# A nanobody against a YCII-related domain-containing protein

Our target is a YCII-related domain-containing protein from Actinomycetes: MATFAVTYTYSDATTAGRDEHRPRHVEFLKSVFEEGLLVKSGPFGPEEAPGALLIIKGENKVEVETLMNRDPFHQNNLIDQREIRQWNIFFGADQN

Our starting nanobody, numbered sequentially along the chain: EVQLQASGGGLVQAGGSLRLSCAASGSNSYILPAAWYRQSPGKERELVAKSVFKKIEYADSVKGRFTISNDAAKNTVDLQMNSLKPEDTAVYYCNAFVLVYSGDYGSASNVWGQGTQVTVSS

The predicted pose of the binder on its target:
């Protein structure tokens, strides 16, 4: 099972939509974490452009894409750009 | 700014039951890893139960009698205490990581609740 870096970039145009759907988005993330597939996640800091980083386990990129398509933010078109890239951990690999 | 409120304590006869509840303030806060501790007069605070999602730990003295659980709908972490004994008399405290969102930003912190008194009479 490989590790993937998923990044979200948000547009200001969808801020209200994200505020509305955030409880369900958090519940989705909790469910992925409970399945053992979400390693770490969180929003970027306030001096960065708004977005998030999520570290996800999956067999391949297509599986991770399919999983992340369940995110209410994705389903409601509230993410301006989503990138999914395989991430090879050099340091910290045994600290999950 | 974020607060945890423990409730549900009281006086109960030995063999009885109580359910403690720990709630986070605000609609934009979520409780994640959480624990219950207790402190008897003249003793140090001790861990009673700890929940880190799939991993649950109990103190040996409460195993089989106490159950920690999350209630996602109420955003609480509860402690069901059955078969209570006089030695369970203590002030019970909850401790949790609480996520607070402010729009597209947020923070996480480890927060202690106010204690709730549990008294078990013999």
């Amino acid at each position: 099972m490989a590790t993937f870096a998923v990044t979200y970039t948000y547009s200001d145009a969808t801020t209200a939509g994200r505020d509305e759907h955030r409880p369900r988005h958090v519940e989705f993330l909790k469910s992925v974490f409970e399945e053992g597939l979400l390693v770490k996640s969180g929003p970027f800091g306030p001096e960065e452009a708004p977005g998030a980083l999520l570290i996800i386990k999956g067999e391949n990129k297509v599986e991770v894409e399919t999983l992340m398509n369940r995110d209410p933010f994705h389903q409601n078109n509230l993410i301006d750009q989503r990138e999914i890239r395989q991430w090879n951990i050099f340091f910290g690999a045994d600290q999950n | 700014e974020v607060q945890l409120q423990a409730s549900g304590g009281g006086l109960v006869q030995a063999g009885g039951s109580l359910r403690l509840s720990c709630a986070a303030s605000g609609s934009n806060s979520y409780i994640l890893p959480a624990a219950w501790y207790r402190q008897s007069p003249g003793k140090e605070r001790e861990l009673v139960a700890k929940s880190v999602f799939k991993k649950i730990e109990y103190a040996d003295s409460v195993k089989g009698r106490f159950t920690i659980s999350n209630d996602a709908a109420k955003n609480t972490v509860d402690l069901q205490m059955n078969s209570l004994k006089p030695e369970d008399t203590a002030v019970y405290y909850c401790n949790a990581f609480v996520l607070v969102y402010s729009g597209d930003y947020g923070s996480a912190s480890n927060v202690w609740g106010q204690g709730t008194q549990v008294t078990v009479s013999s």

Every structure and outcome here comes from computation, and none has been measured.

## 1. Tyr101 to Val

With Tyr101 to Val in place, the binder is predicted to underperform the incumbent, our starting design. This tyrosine sits in the binder's CDR3 loop and rests against the target's helical Arg22 and Val26. Valine is hydrophobic but probably too short to span both, and the mutant has no reliable pose.

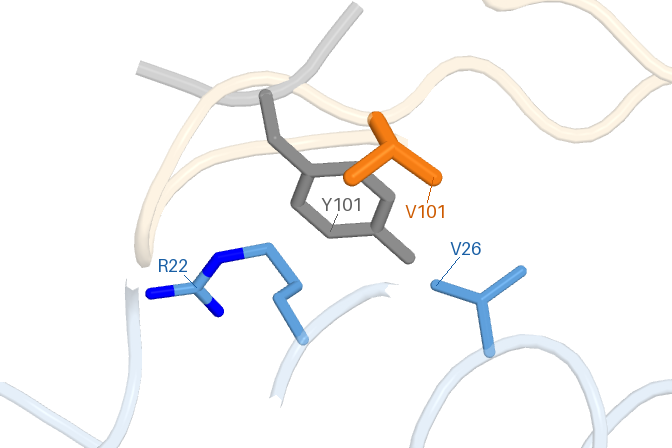
Tyr101 to Val beside target Arg22 and Val26, with the old side chain gray, the new one orange and target residues blue. Each close-up shows one of several predicted models, with close polar atoms joined by dashes; the description keeps to bonds found in a majority of the models.

## 2. Gly106 to Ser

Gly106 to Ser yields a binder expected to grip less firmly than the incumbent. This CDR3 glycine only grazes the target's Pro43, yet with serine the complex becomes uncertain. So light a contact explains little; perhaps the loop needs glycine's backbone freedom.

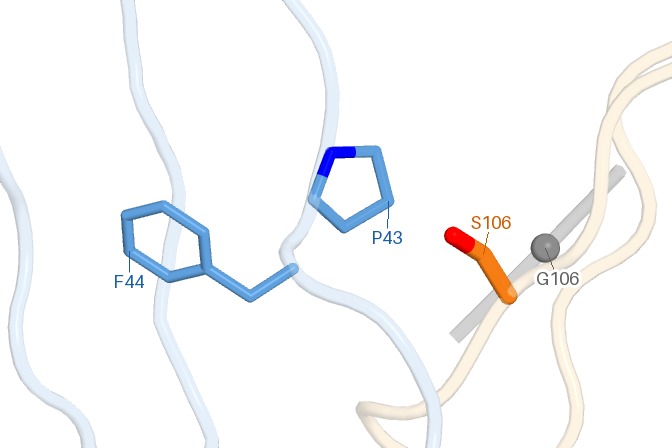
Gly106 to Ser, with target Pro43 and Phe44.

## 3. Tyr101 to Glu

Once Tyr101 to Glu is in the sequence, predicted affinity is lower. You might imagine glutamate pairing with the target's Arg22, but no dependable pose emerges. Like valine, it lacks the broad ring that lies against Arg22 and Val26, which may be what counts.

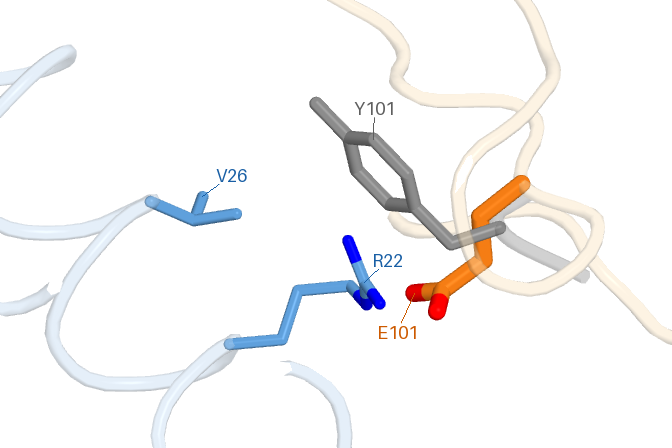
Tyr101 to Glu, with target Arg22 and Val26.

## 4. Tyr30 to Phe, Gly103 to Arg, Asp104 to Phe

We annotate this trio as affinity-reducing in the prediction. In the incumbent, CDR1's Tyr30 leans on the target's Val26. In CDR3, Gly103 hydrogen-bonds through its backbone to target Arg22, and Asp104 forms salt bridges with Arg18 and Arg22. The mutant, which cannot be placed confidently, removes that acid and adds a positive charge nearby, though we cannot separate the three effects.

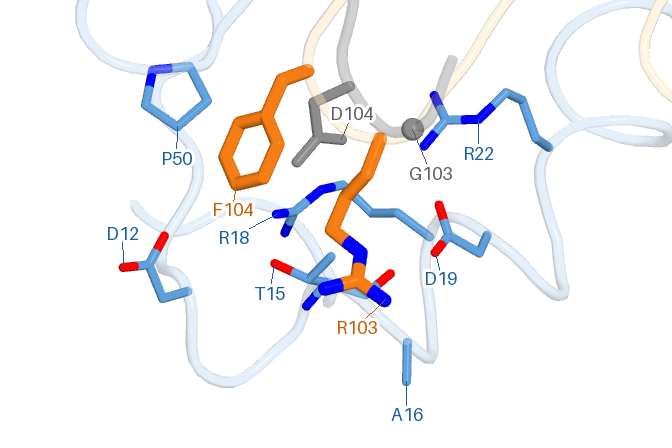
Asp104 to Phe and Gly103 to Arg, overlaid on the incumbent's pose, near target Arg18, Asp19 and Arg22.

## 5. Tyr30 to Leu, Gly103 to Phe, Tyr105 to Lys

Under these three mutations, computed affinity moves downward. Look at the binder's Tyr105 in CDR3: it lies against the target's Gly45, Pro46 and Pro50 and hydrogen-bonds to the backbone of Glu48. A flexible lysine may suit that proline-rich loop less well than a ring, but any of the three changes could underlie the unsettled pose.

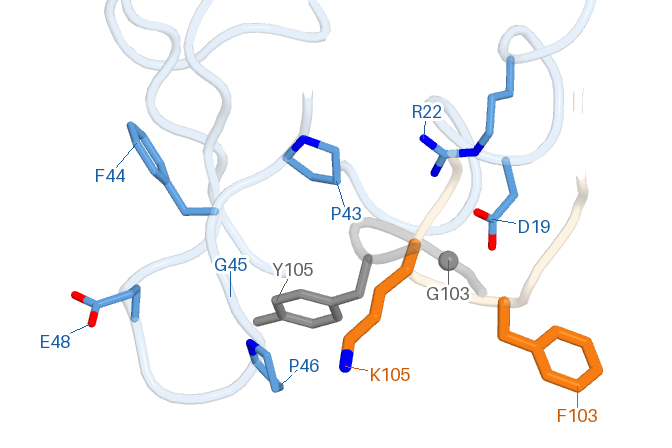
Tyr105 to Lys and Gly103 to Phe, with target Arg22, Gly45, Pro46 and Glu48.

## 6. Tyr30 to Asn, Asp104 to Val, Gly106 to Arg

With this set in place, the modelled binder underperforms the incumbent and has no clear docking position. Asparagine offers the target's Val26 less nonpolar surface, valine cannot form Asp104's salt bridges, and arginine adds bulk near target Pro43. Each is a plausible cost.

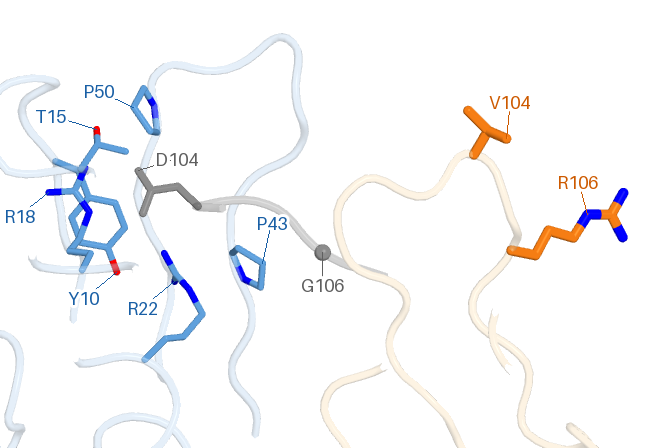
Asp104 to Val and Gly106 to Arg, overlaid on the incumbent's pose, near target Arg18, Arg22 and Pro43.

## 7. Phe53 to Ile, Asp104 to Leu, Gly106 to Phe

This combination yields a binder predicted to hold the target less firmly. Phe53, in CDR2, normally sits against the target's Phe33 and Glu34. With the mutant's placement in doubt, we learn little about isoleucine there, especially as Asp104's charge and Gly106's flexibility disappear too.

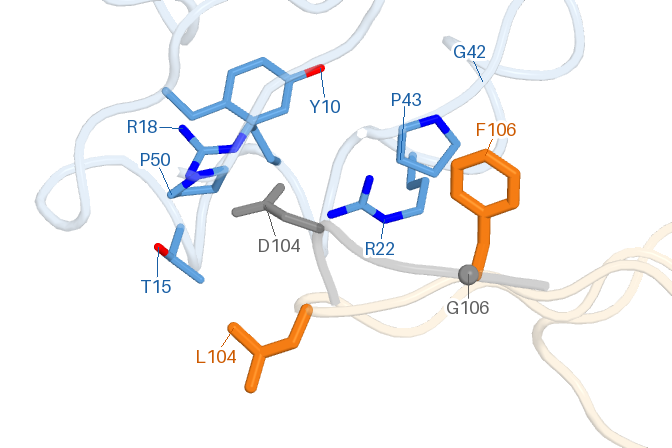
Asp104 to Leu and Gly106 to Phe, overlaid on the incumbent's pose, near target Arg18, Arg22 and Pro43.

## 8. Gly103 to Arg, Asp104 to Glu, Tyr105 to Trp

Once these three are in the sequence, expected affinity is lower. Notice that position 104 stays acidic and 105 stays aromatic, yet no convincing pose results. The larger side chains may fit poorly, or the new arginine, close to the target's Arg22, may be enough by itself.

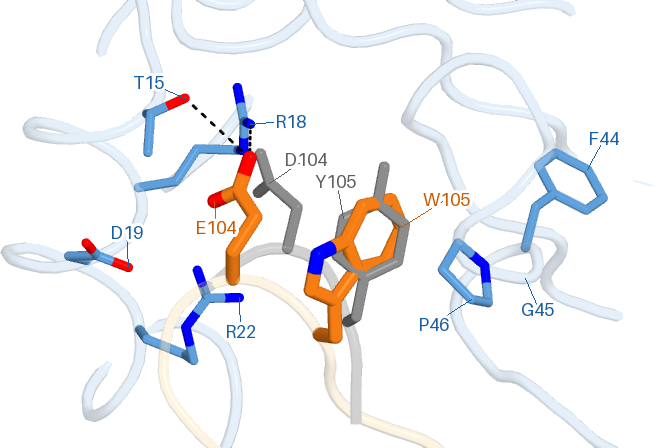
Asp104 to Glu and Tyr105 to Trp, with target Arg18, Arg22, Gly45 and Pro46.

## 9. Asp104 to Arg

Our predicted annotation for Asp104 to Arg is affinity-reducing. Here we see this position alone. Aspartate nestles against the target's Tyr10, Arg18 and Pro50 while pairing with both Arg18 and Arg22. Arginine is longer and oppositely charged, so crowding and repulsion are likely reasons the pose is no longer secure.

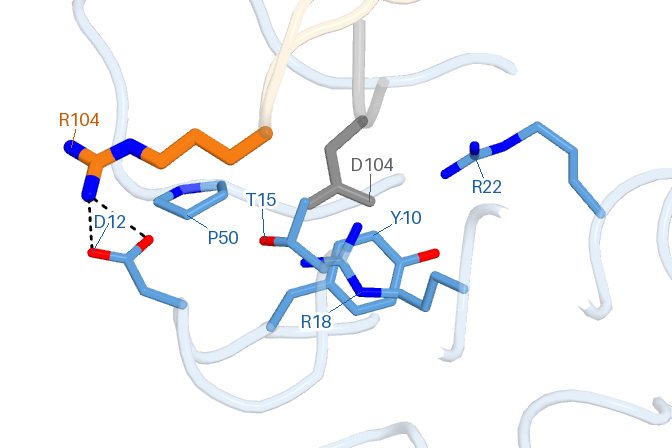
Asp104 to Arg, with target Tyr10, Arg18, Arg22 and Pro50.

## 10. Gly106 to Phe

Under Gly106 to Phe, modelled affinity moves downward. A ring could in principle stack on the target's Pro43, which glycine only brushes, but the mutant finds no firm placement. Since little serine also falls short, I suspect this spot tolerates hardly any side chain.

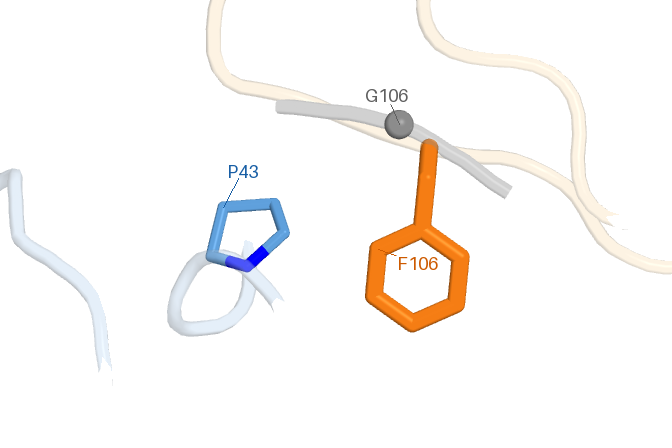
Gly106 to Phe, with target Pro43.

## 11. Gly103 to Trp

With Gly103 to Trp in place, the binder is computed to underperform the incumbent. Glycine's bond to the target's Arg22 uses the backbone, which tryptophan also has. The uncertain pose therefore suggests a problem of space or loop shape.

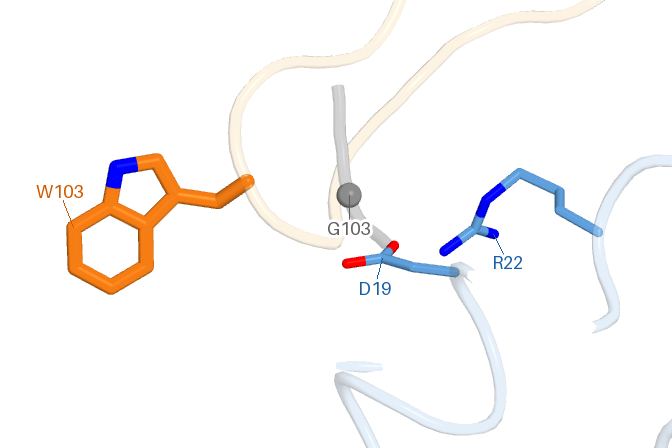
Gly103 to Trp, with target Asp19 and Arg22.

## 12. Gly103 to Val

Gly103 to Val yields a binder with a weaker predicted grip, again without a trustworthy pose. Valine is much smaller than tryptophan, but its branching restricts the backbone. The loop may need glycine to present its hydrogen bond to the target's Arg22.

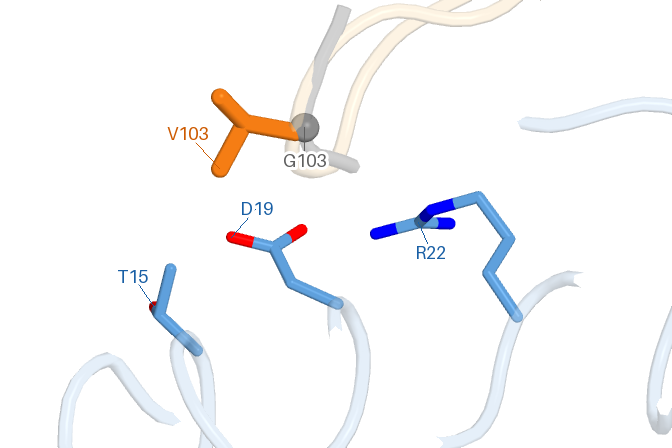
Gly103 to Val, with target Thr15, Asp19 and Arg22.

## 13. Ala108 to Arg

Once Ala108 to Arg is in the sequence, predicted affinity is far higher, and this mutant becomes the incumbent. Neither residue at this CDR3 position keeps a steady contact with the target. Elsewhere, the binder's Tyr30 gains contact with Arg22, Asp104 gains a hydrogen bond to Thr15, and Tyr101 loses Val26. The effect may be indirect, through loop shape, but these contacts don't explain its size.

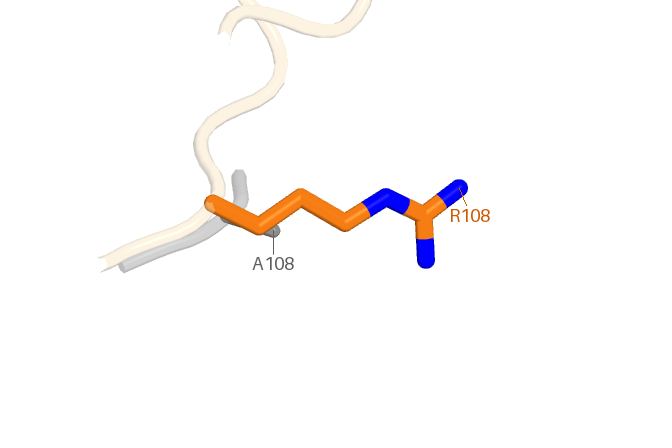
Ala108 to Arg, with no target residue close enough to draw.

## 14. Val52 to Phe, Phe53 to Gly, Lys54 to Asn

We annotate these CDR2 mutations as affinity-enhancing in the prediction, and they join Arg108 in the incumbent. Val52 has no lasting contact, whereas Phe52 meets the target's Phe33. Gly53 only skims Phe33 and Glu34, so the aromatic contact effectively moves along by one residue. Lys54 touches Glu34 and hydrogen-bonds to its backbone; Asn54 instead rests on Glu35 and Gly36.

Beyond CDR2, the binder's Pro33 now reaches target Phe33, and its framework residues Asn70 and Asn75 hydrogen-bond to Glu34 and Lys30, respectively. The recent Tyr30 contact with Arg22 and Asp104 bond to Thr15 disappear. The binder seems to settle differently against the helix, and the credit belongs to the set.

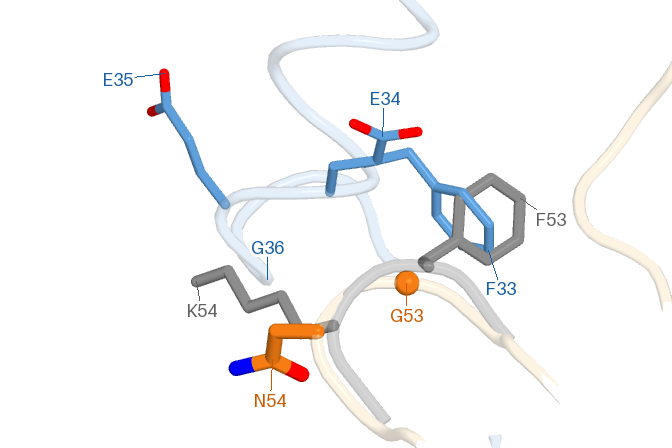
Lys54 to Asn and Phe53 to Gly, with the old binder overlaid on the new pose, beside target Phe33, Glu34, Glu35 and Gly36.

## 15. Tyr30 to Arg

Under Tyr30 to Arg, computed affinity moves sharply downward. In our current incumbent, this tyrosine covers the target's Pro23 and Val26. Arginine probably makes a poor partner for that nonpolar patch, and the mutant's position is unresolved.

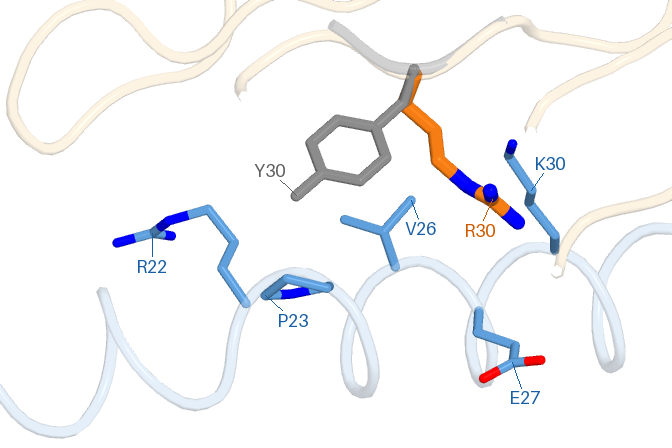
Tyr30 to Arg, overlaid on the incumbent's pose, near target Arg22, Pro23, Val26, Glu27 and Lys30.

## 16. Gly103 to Asn, Asp104 to Phe, Tyr105 to Leu

With these mutations in place, the binder is predicted to underperform the incumbent by a wide margin, with no credible pose. Together they remove the flexible glycine, the acid serving the target's two arginines, and the tyrosine against its prolines. The gains made elsewhere apparently cannot compensate.

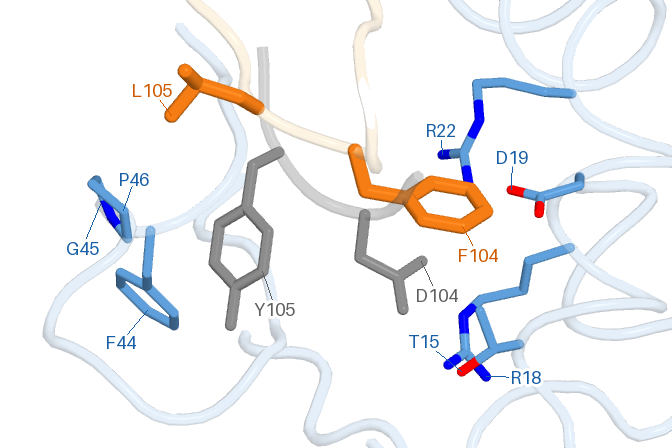
Asp104 to Phe and Tyr105 to Leu, overlaid on the incumbent's pose, near target Arg18, Arg22, Gly45 and Pro46.

## 17. Asn28 to Gly, Leu32 to Ala, Pro33 to His

These CDR1 mutations yield a binder expected to grip more firmly, and we carry all three forward. Position 28 has no steady contact before or after. Ala32 lightly touches the target's Lys30 and Phe33, where leucine had no consistent partner, and His33 takes over proline's contact with Phe33. The binder's Asn70 now rests against Lys30, while Asn75 loses its bond there. Smaller residues and an aromatic ring may improve the fit, but no mutation is isolated.

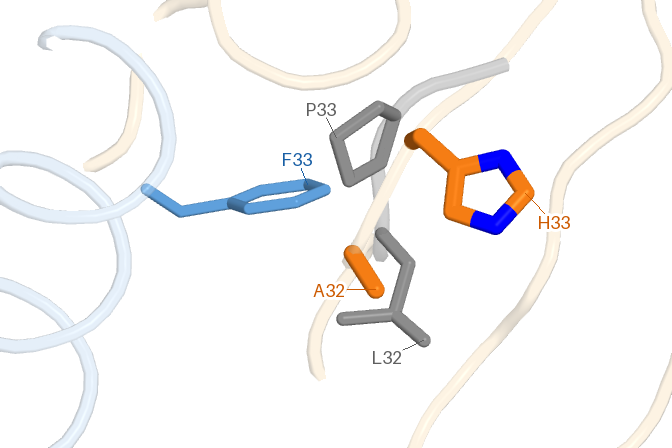
Pro33 to His and Leu32 to Ala, with target Phe33.

## 18. Tyr30 to Trp, Gly103 to Tyr, Tyr105 to Lys

Once this trio is in the sequence, modelled affinity is far lower, and the pose is doubtful. Tryptophan enlarges the ring facing the target's Pro23 and Val26, tyrosine adds bulk near Arg22, and lysine removes the ring beside Pro46 and Pro50. Earlier mutants make Gly103 a suspect, but all three could contribute.

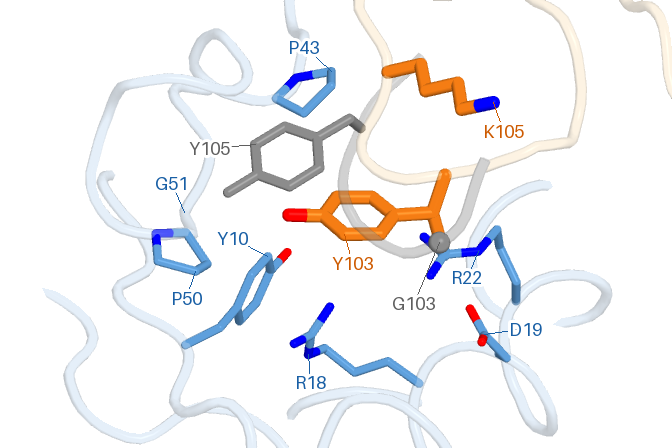
Tyr105 to Lys and Gly103 to Tyr, with target Arg18, Arg22, Pro43 and Pro50.

## What this target wants

Our best design is mutant 17, which has a confidently modelled interface and is predicted to bind far better than the start: EVQLQASGGGLVQAGGSLRLSCAASGSGSYIAHAAWYRQSPGKERELVAKSFGNKIEYADSVKGRFTISNDAAKNTVDLQMNSLKPEDTAVYYCNAFVLVYSGDYGSRSNVWGQGTQVTVSS

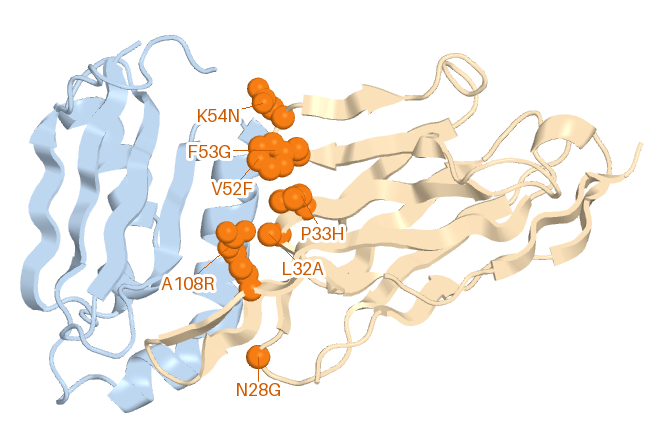
The final complex, with the target pale blue, the binder pale orange and side chains that differ from the start as orange spheres.

The predictions favor keeping the heart of CDR3. That means aromatic Tyr101 against the target's Arg22 and Val26, a short acid at 104 between Arg18 and Arg22, and glycines at 103 and 106. Tyr105 complements the target's proline-rich loop, although it is never changed alone. Arg108 is strongly favored despite having no steady contact.

Along the target's helix, they favor the binder's Tyr30 on Pro23 and Val26, and the rings of His33 and Phe52 on Phe33. Polar residues complete that side: Asn54 meets target Glu35 and Gly36, Asn70 bonds to Glu34, and the backbone of Ile31 bonds to Lys30. The new CDR1 and CDR2 residues, including the small Gly28, Ala32 and Gly53, are supported only as groups.

Finally, the predictions argue against arginine at binder positions 30 and 104, against trading the ring at 101 for valine or glutamate, and against adding side chains at 103 or 106.